The binder covers a stretch of strands and loops on a MORN repeat variant from Streptomyces, a surface where acidic side chains and glutamines lie among exposed hydrophobic residues. The binder itself is a helical miniprotein of 65 residues.

Target sequence: MASVPRIDIDDPDVDMDGAQRLLYRGRLFTGEVAEYQSGHLISLDEYTDGVPNGLSREWYQDGSPRSEGVARHGQSVGEWKEWYPNGVLRSRQFFDSTPASLRDEDTWDEDGVPLTTWRRDGGGAPL

Starting binder sequence: MTAEEAFEEFFEKKPWAEDFLREQVEKGLTFKDIAKELFAYVDSPDIGFRPFAFFLRKKIRKILQ

Modelled complex:
């Protein structure tokens, strides 16, 4: 397994070009981009040539998962999940890959009680 | 316009946003959480969330200097 470079988003050598691509020391960055808050890893995103591409993960400061999903060419694809700090699933979204667009969404409250359900191909039909 | 120009325009057009930003930083919210709160008020097609959060982080770093 080849390791990939990891940079801190707060590194002063991180910048963004006019096409919204991430640069590290003036070059398009390929690797992992980390964000820390008070010494805790709270975000880790995979980039290719300065564009989000691969796993995208967030955590609360206590290390519990906050969100996860996959980006491709800067767009969300497939399943994306978000949790409350107590570990209960807050939302689940599913994105089509071509074109990248929301297909399904489910949300819950902090007690796991369903709040909303939305589906593109069946969401507008009255029943 | 560029994403950076759209970011700067946001703070020019919403004079409350600078004070809001400073309050949230003082409360210790994560930079990404602050970005999520403010991005809800962005109506420009020229900037997405990730660039907005990036420029917000740079702005916050300047405030904390």
């Amino acid at each position: 397994m080849a390791s990939v470079p990891r940079i801190d988003i707060d590194d002063p050598d991180v910048d963004m070009d006019g096409a919204q691509r991430l640069l590290y020391r003036g070059r398009l960055f390929t690797g992992e981009v980390a964000e820390y808050q008070s010494g805790h890893l709270i975000s880790l995103d995979e980039y290719t040539d300065g564009v989000p591409n691969g796993l995208s993960r967030e955590w609360y400061q206590d290390g519990s998962p906050r969100s996860e999903g996959v980006a491709r060419h800067g767009q969300s694809v497939g399943e994306w999940k978000e949790w409350y700090p107590n570990g209960v699933l807050r939302s689940r979204q599913f994105f089509d890959s071509t074109p990248a667009s929301l297909r399904d969404e489910d949300t819950w409250d902090e007690d796991g009680v369903p709040l909303t359900t939305w589906r593109r191909d069946g969401g507008g039909a009255p029943l | 316009m560029t994403a950076e120009e759209a970011f700067e325009e946001f703070f020019e057009k919403k004079p409350w946003a600078e004070d809001f930003l400073r309050e949230q930083v003082e409360k210790g919210l994560t930079f990404k959480d602050i970005a999520k709160e403010l991005f809800a008020y962005v109506d420009s097609p020229d900037i997405g969330f990730r660039p907005f959060a990036f420029f917000l982080r740079k702005k916050i770093r300047k405030i904390l200097q």

All structures and binding effects here are computed, and confirming them would take experiments. Each round mutates the template, meaning the best binder so far, and only an improvement replaces it.

Round 1 makes p.Arg57Phe in helix 4, where the arginine rests against target Ile9 and forms salt bridges with Asp10 and Glu35. Predicted affinity declines from the template. The variant cannot be placed reliably on the target, plausibly because phenylalanine offers hydrophobic surface but no charge for the two carboxylates.

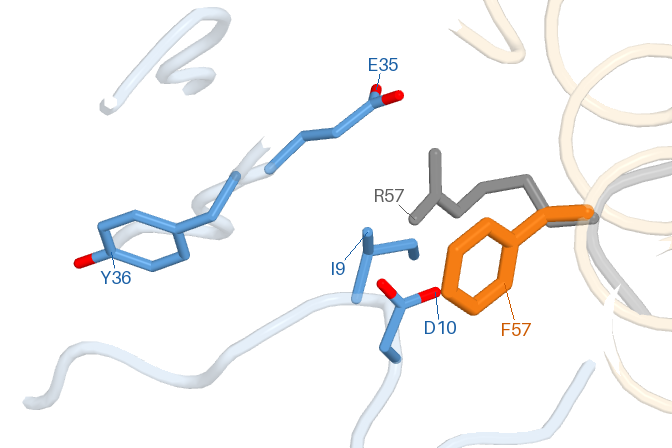
The p.Arg57Phe variant laid onto the template's pose, with the old side chain gray, the new one orange, and target Ile9, Asp10 and Glu35 blue. Each close-up shows one of several predicted models, with close polar atoms joined by dashes; the text counts only contacts that most of the models share.

Round 2 combines p.Lys32Glu with p.Arg57Leu, replacing the same arginine and a helix 3 lysine that bonds to target Ser43 and Glu58. In the modelled complex, the pair reduces affinity. No dependable binding mode emerges. Both mutations make the binder more negative opposite acidic residues, so either could be responsible.

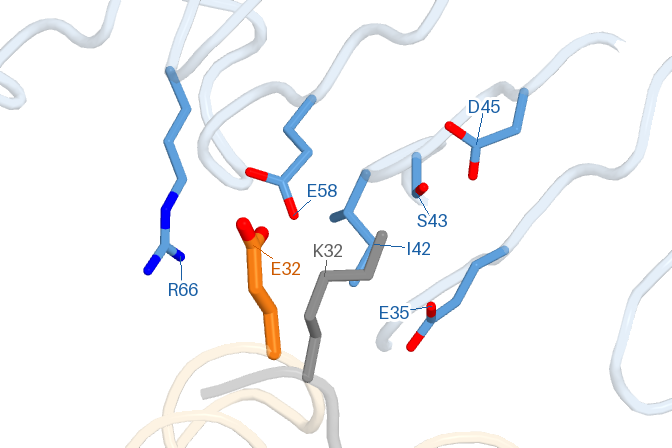
The p.Lys32Glu mutation on the template's pose, near target Glu35, Ser43 and Glu58.

Round 3 tests p.Asp46Tyr and p.Arg50Tyr. The backbone of binder loop residue Asp46 hydrogen-bonds to target Gln20, while Arg50 in helix 4 pairs with target Asp45 and touches Pro52. The predicted outcome for engagement is essentially no change, so the template stays. The tyrosines keep the Gln20 and Pro52 contacts, and a new backbone bond from binder Gly48 to Gln20 may offset the lost salt bridge.

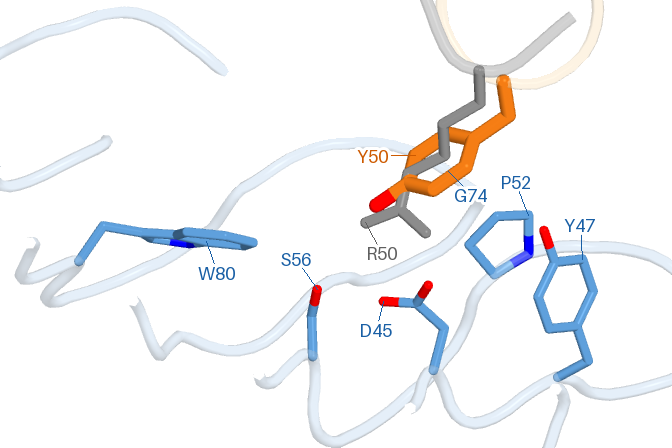
The p.Arg50Tyr mutation beside target Asp45, Tyr47 and Pro52.

Round 4 introduces p.Ala3Arg, at a helix 1 alanine lying against target Gln20, and p.Arg50Val, at the partner of target Asp45. The binder's computed hold on the target is weaker. Its placement is uncertain, leaving no contacts to show whether the bulk added at position 3 or the reach lost at 50 matters more.

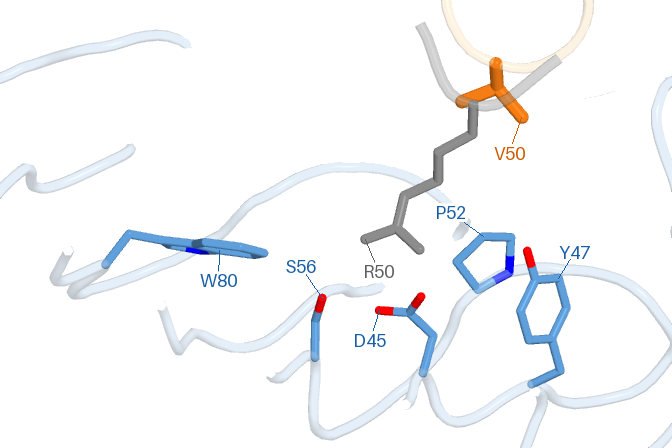
The p.Arg50Val mutation with target Asp45, Tyr47 and Pro52.

Round 5 pairs p.Ala3Gly, again next to target Gln20, with p.Thr30Tyr, at a loop threonine touching target Gln37 and Ile42. Predicted affinity improves, and the variant becomes the template. Gly3 only grazes target Gln20, as Tyr30 does Gln37 and Arg66. However, the backbones of binder Leu29 and Phe31 now hydrogen-bond to Gln37, and binder Lys32 reaches target Glu35, although binder Lys36 loses target Glu58. A better-seated loop may explain the gain, which belongs to the two mutations jointly.

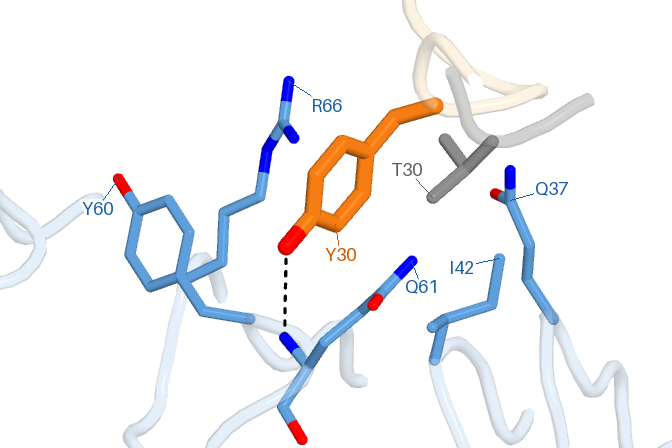
The p.Thr30Tyr mutation among target Gln37, Ile42 and Arg66.

Round 6 makes p.Leu29Val in that loop, where the leucine meets target Gln37 through its backbone. In the modelled complex, the mutation enhances affinity, and it is carried forward. Val29 makes the same hydrogen bond, so contacts do not explain the result. A beta-branched side chain restricts the backbone and might steady the loop.

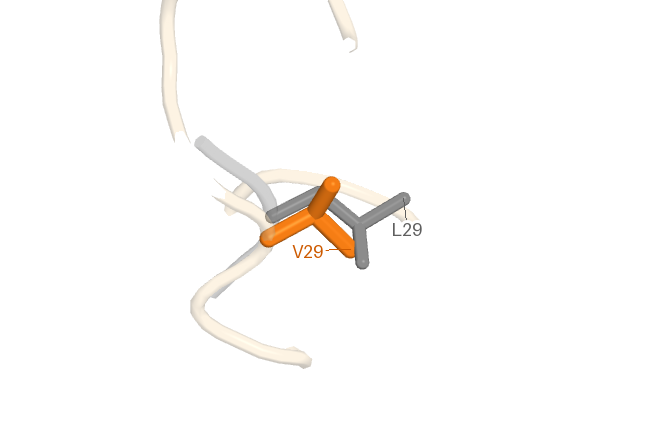
The p.Leu29Val mutation, with no target residue near enough to draw.

Round 7 tests p.Phe54Val in helix 4, whose aromatic ring lies across target Ile9, Val14, Asp15 and Met16. The predicted outcome for engagement is a large loss. No reliable bound arrangement is found. Valine is hydrophobic too, but probably too short to cover this mostly nonpolar patch.

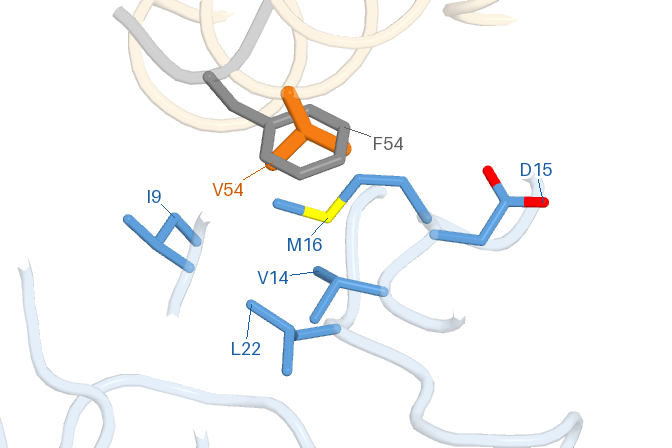
The p.Phe54Val mutation facing target Ile9, Val14 and Met16.

Round 8 introduces p.Arg50Lys, at an arginine that in the current template simply leans on target Pro52. The binder's computed hold is about the same, and the mutation is not kept. Lys50 retains that contact and forms a salt bridge with target Asp45, while binder Phe55 meets target Met16. An exposed salt bridge may gain little because both charges must shed water to form it.

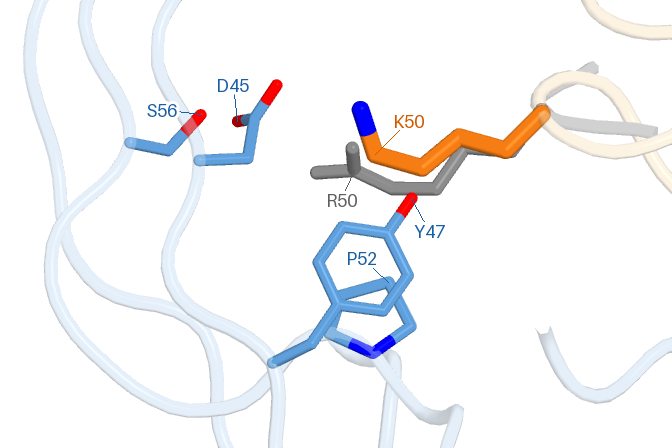
The p.Arg50Lys mutation near target Asp45 and Pro52.

Round 9 combines p.Arg50Ser, at the same contact with target Pro52, and p.Arg61Tyr, at a helix 4 arginine that packs and pairs with target Asp10. Predicted affinity falls far below the template's. Ser50 only skims target Met16, Tyr47 and Pro52. Tyr61 touches and hydrogen-bonds to Asp10, and binder Phe31 settles against target Gln37. Thinner packing and the removal of two positive charges could both contribute.

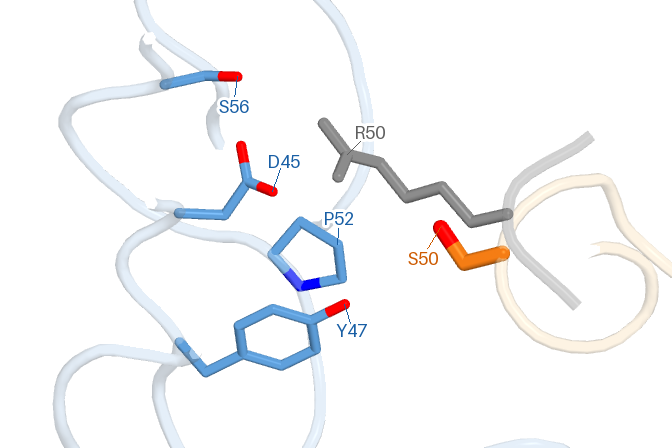
The p.Arg50Ser mutation beside target Tyr47 and Pro52.

Round 10 makes p.Tyr30Trp and p.Arg50Leu. In this template, binder Tyr30 lies against target Ile42 and Arg66 and hydrogen-bonds to the backbones of Ile42 and Trp59, while binder Arg50 touches target Pro52. In the modelled complex, the pair sharply reduces affinity. The binder has no trustworthy placement. Tryptophan is larger and lacks tyrosine's hydroxyl, which may spoil the fit, though the leucine could share the blame.

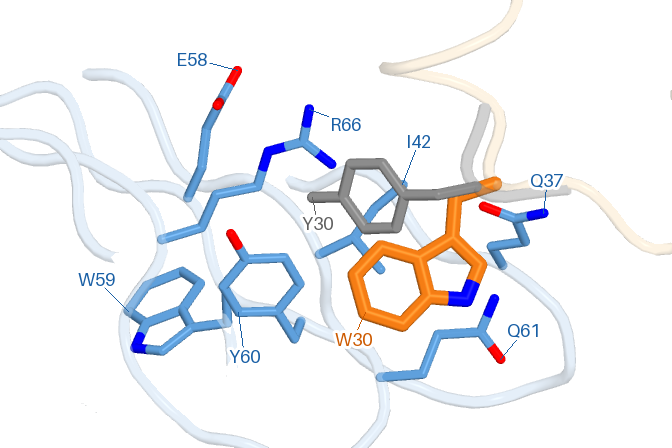
The p.Tyr30Trp mutation on the template's pose, among target Ile42, Trp59 and Arg66.

Round 11 applies p.Tyr30Thr to the same tyrosine, together with p.Ile47Leu at a loop residue that brushes target Gln20. The predicted outcome for engagement is a heavy loss. Leu47 remains marginal, and Thr30 touches target Gln37 and Gln61 without the tyrosine's bonds to the backbone. Binder Val29 also loses its bond to Gln37. New polar contacts from binder Lys36, Gly48 and Arg50 apparently cannot make up for a less secure loop.

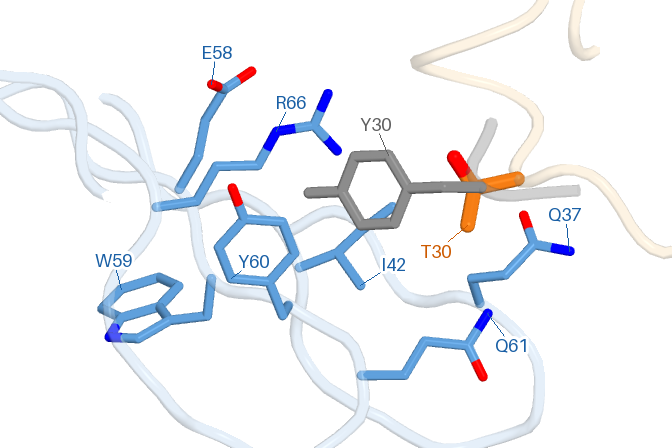
The p.Tyr30Thr mutation with target Gln37, Trp59 and Gln61.

Round 12 tests p.Lys32Ile and p.Arg61Met. The lysine bonds to target Glu35, Glu58 and Ser43, and the arginine to target Asp10. The binder's computed hold is essentially unchanged, and the template stands. Ile32 lies against target Ile42, Glu58 and Arg66, while Met61 hardly reaches Asp10. Binder Tyr30 shifts its packing toward target Tyr60 and Gln61, and binder Thr2 meets target Gly18. New packing may compensate for the lost salt bridges.

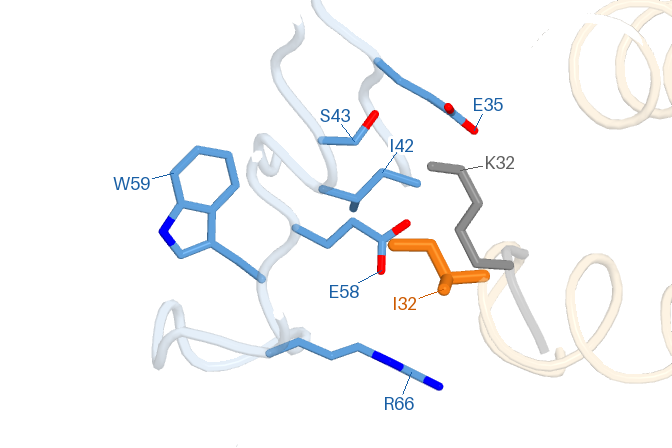
The p.Lys32Ile mutation near target Ile42, Glu58 and Arg66.

Round 13 pairs p.Phe31Pro in helix 3 with p.Pro51Gln in helix 4. The phenylalanine's backbone bonds to target Gln37, and the old proline rests on target Met16 and Gln20. Predicted affinity improves, and both mutations enter the template. Gln51 keeps that packing, hydrogen-bonds to the backbone of target Asp17, and bonds through its own backbone to Gln20. Pro31 makes scant contact with Gln37, whose hydrogen bond with binder Val29 passes to Gly28. Binder Tyr30 trades the backbone of target Ile42 for that of Gln61, and binder Lys32 lets go of target Ser43. Glutamine supplies hydrogen-bond donors that proline lacks, but the rearranged loop may matter just as much.

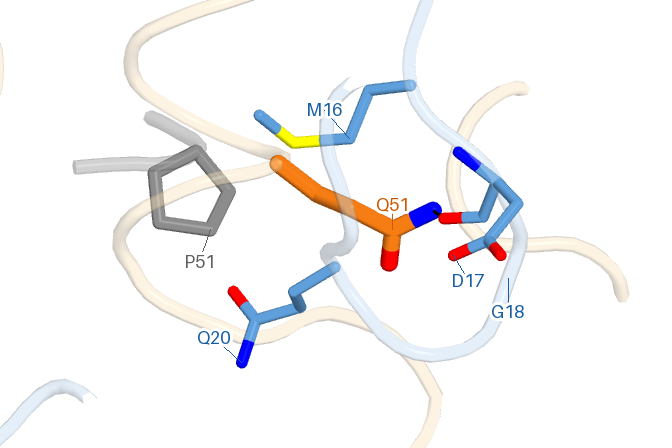
The p.Pro51Gln mutation beside target Met16, Asp17 and Gln20.

Round 14 introduces p.Tyr30Ser and p.Lys32Arg. The tyrosine now touches target Gln37, Ile42, Gln61 and Arg66 and bonds to the backbones of Trp59 and Gln61, while the lysine pairs with target Asp45. In the modelled complex, the combination greatly reduces affinity. Ser30 retains only Gln37, and binder Phe49, Phe54 and Arg61 each lose a contact. Arg32 bonds to target Glu35, Glu58 and Ser43, suggesting that extra charge pairing cannot replace the ring's broad fit.

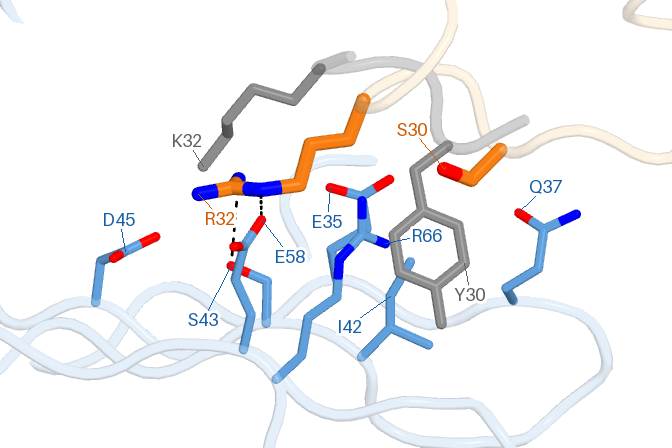
The p.Tyr30Ser and p.Lys32Arg mutations with target Glu35, Gln37, Ser43 and Glu58.

Round 15 makes p.Phe54Trp, on the patch around target Val14 and Met16, and p.Lys58Phe, one helical turn away at a lysine with no lasting contact in this template. The predicted outcome for engagement is a large loss. Trp54 covers the same residues and Phe58 finds no stable partner, yet binder Gly28 and Tyr30 lose their bonds to target Gln37 and Trp59, respectively. The larger ring may shift the whole binder, although removing a positive charge could also cost it.

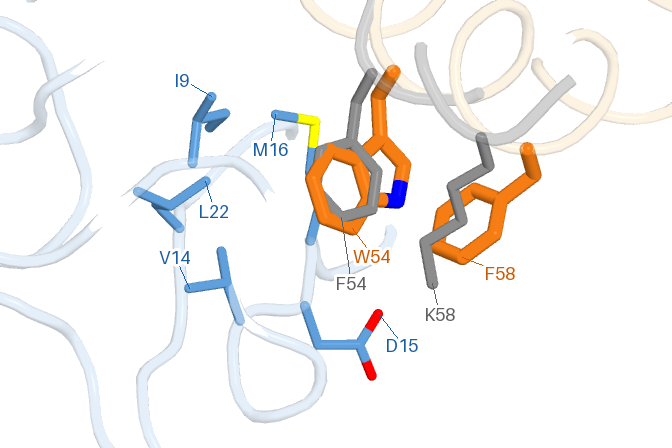
The p.Phe54Trp and p.Lys58Phe mutations near target Ile9, Val14, Asp15 and Met16.

Round 16 combines p.Tyr30Pro, at the tyrosine bonded to target Trp59 and Gln61, with p.Val42Pro, at a binder loop residue lacking any consistent partner. The binder's computed hold is much weaker. Pro30 touches only target Gln37 and Ile42, Pro42 gains nothing, and binder Gln51, Phe54 and Arg61 each give up a contact. The missing ring and hydroxyl are a likely cause, and either proline might also distort its loop.

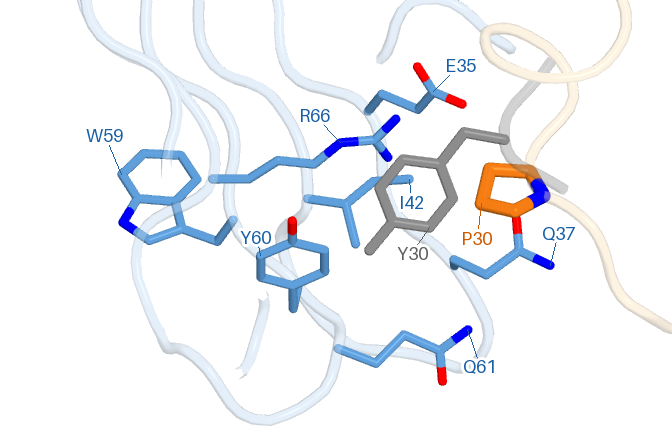
The p.Tyr30Pro mutation among target Gln37, Ile42 and Gln61.

Round 17 tests p.Tyr30Ile, at that same tyrosine, with p.Arg50His. The arginine now lies against target Met16, Gln20 and Pro52 and hydrogen-bonds with Gln20. Predicted affinity declines steeply from the template. No convincing complex forms, perhaps because neither shorter side chain can span its predecessor's contacts.

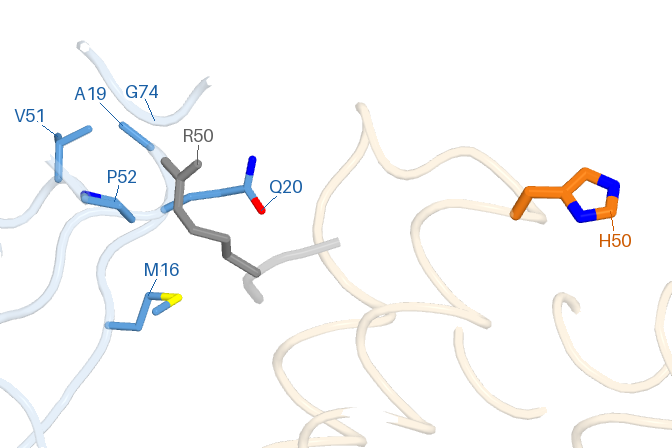
The p.Arg50His mutation on the template's pose, near target Met16, Gln20 and Pro52.

The best design is the template from round 13, which is predicted to bind far better than the start. It carries p.Ala3Gly, p.Leu29Val, p.Thr30Tyr, p.Phe31Pro and p.Pro51Gln.

Final binder sequence: MTGEEAFEEFFEKKPWAEDFLREQVEKGVYPKDIAKELFAYVDSPDIGFRQFAFFLRKKIRKILQ

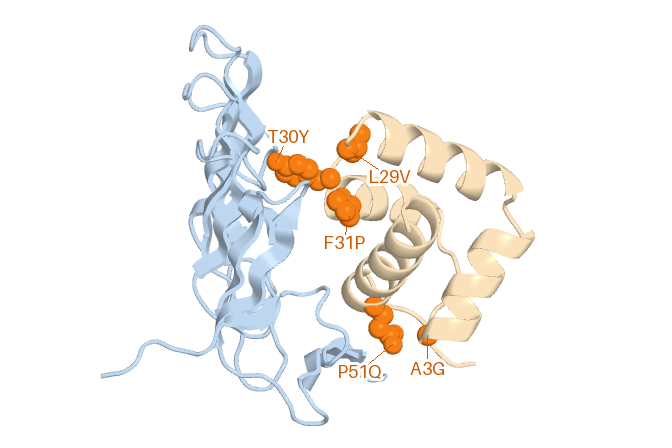
The whole final complex, with the target pale blue, the binder pale orange, and side chains that differ from the start as orange spheres.

The predictions favor a binder that grips this target in two places. One is the loop around binder position 30, where tyrosine combines a ring for target Gln37, Ile42, Gln61 and Arg66 with hydrogen bonds to the target's backbone. Every variant that replaces it fares far worse, though each also carries a second mutation. Valine is preferred to leucine at binder position 29, while Gly3 and Pro31 are supported only as members of pairs.

The other is helix 4. Here the predictions favor phenylalanine at 54 for the target's hydrophobic patch and arginine at 57 for target Asp10 and Glu35, with glutamine at 51, tested alongside Pro31, bonding to target Asp17 and Gln20. Binder position 50 accepts lysine, or tyrosine in a paired mutation, and positions 32 and 61 can together give up their charges when new packing appears. The changes to avoid are shrinking the side chain at 54, enlarging it while making 58 aromatic, removing the charge at 57, and replacing Tyr30. Shorter side chains at 50 also deserve caution, since they appear only in combinations with lower predicted affinity.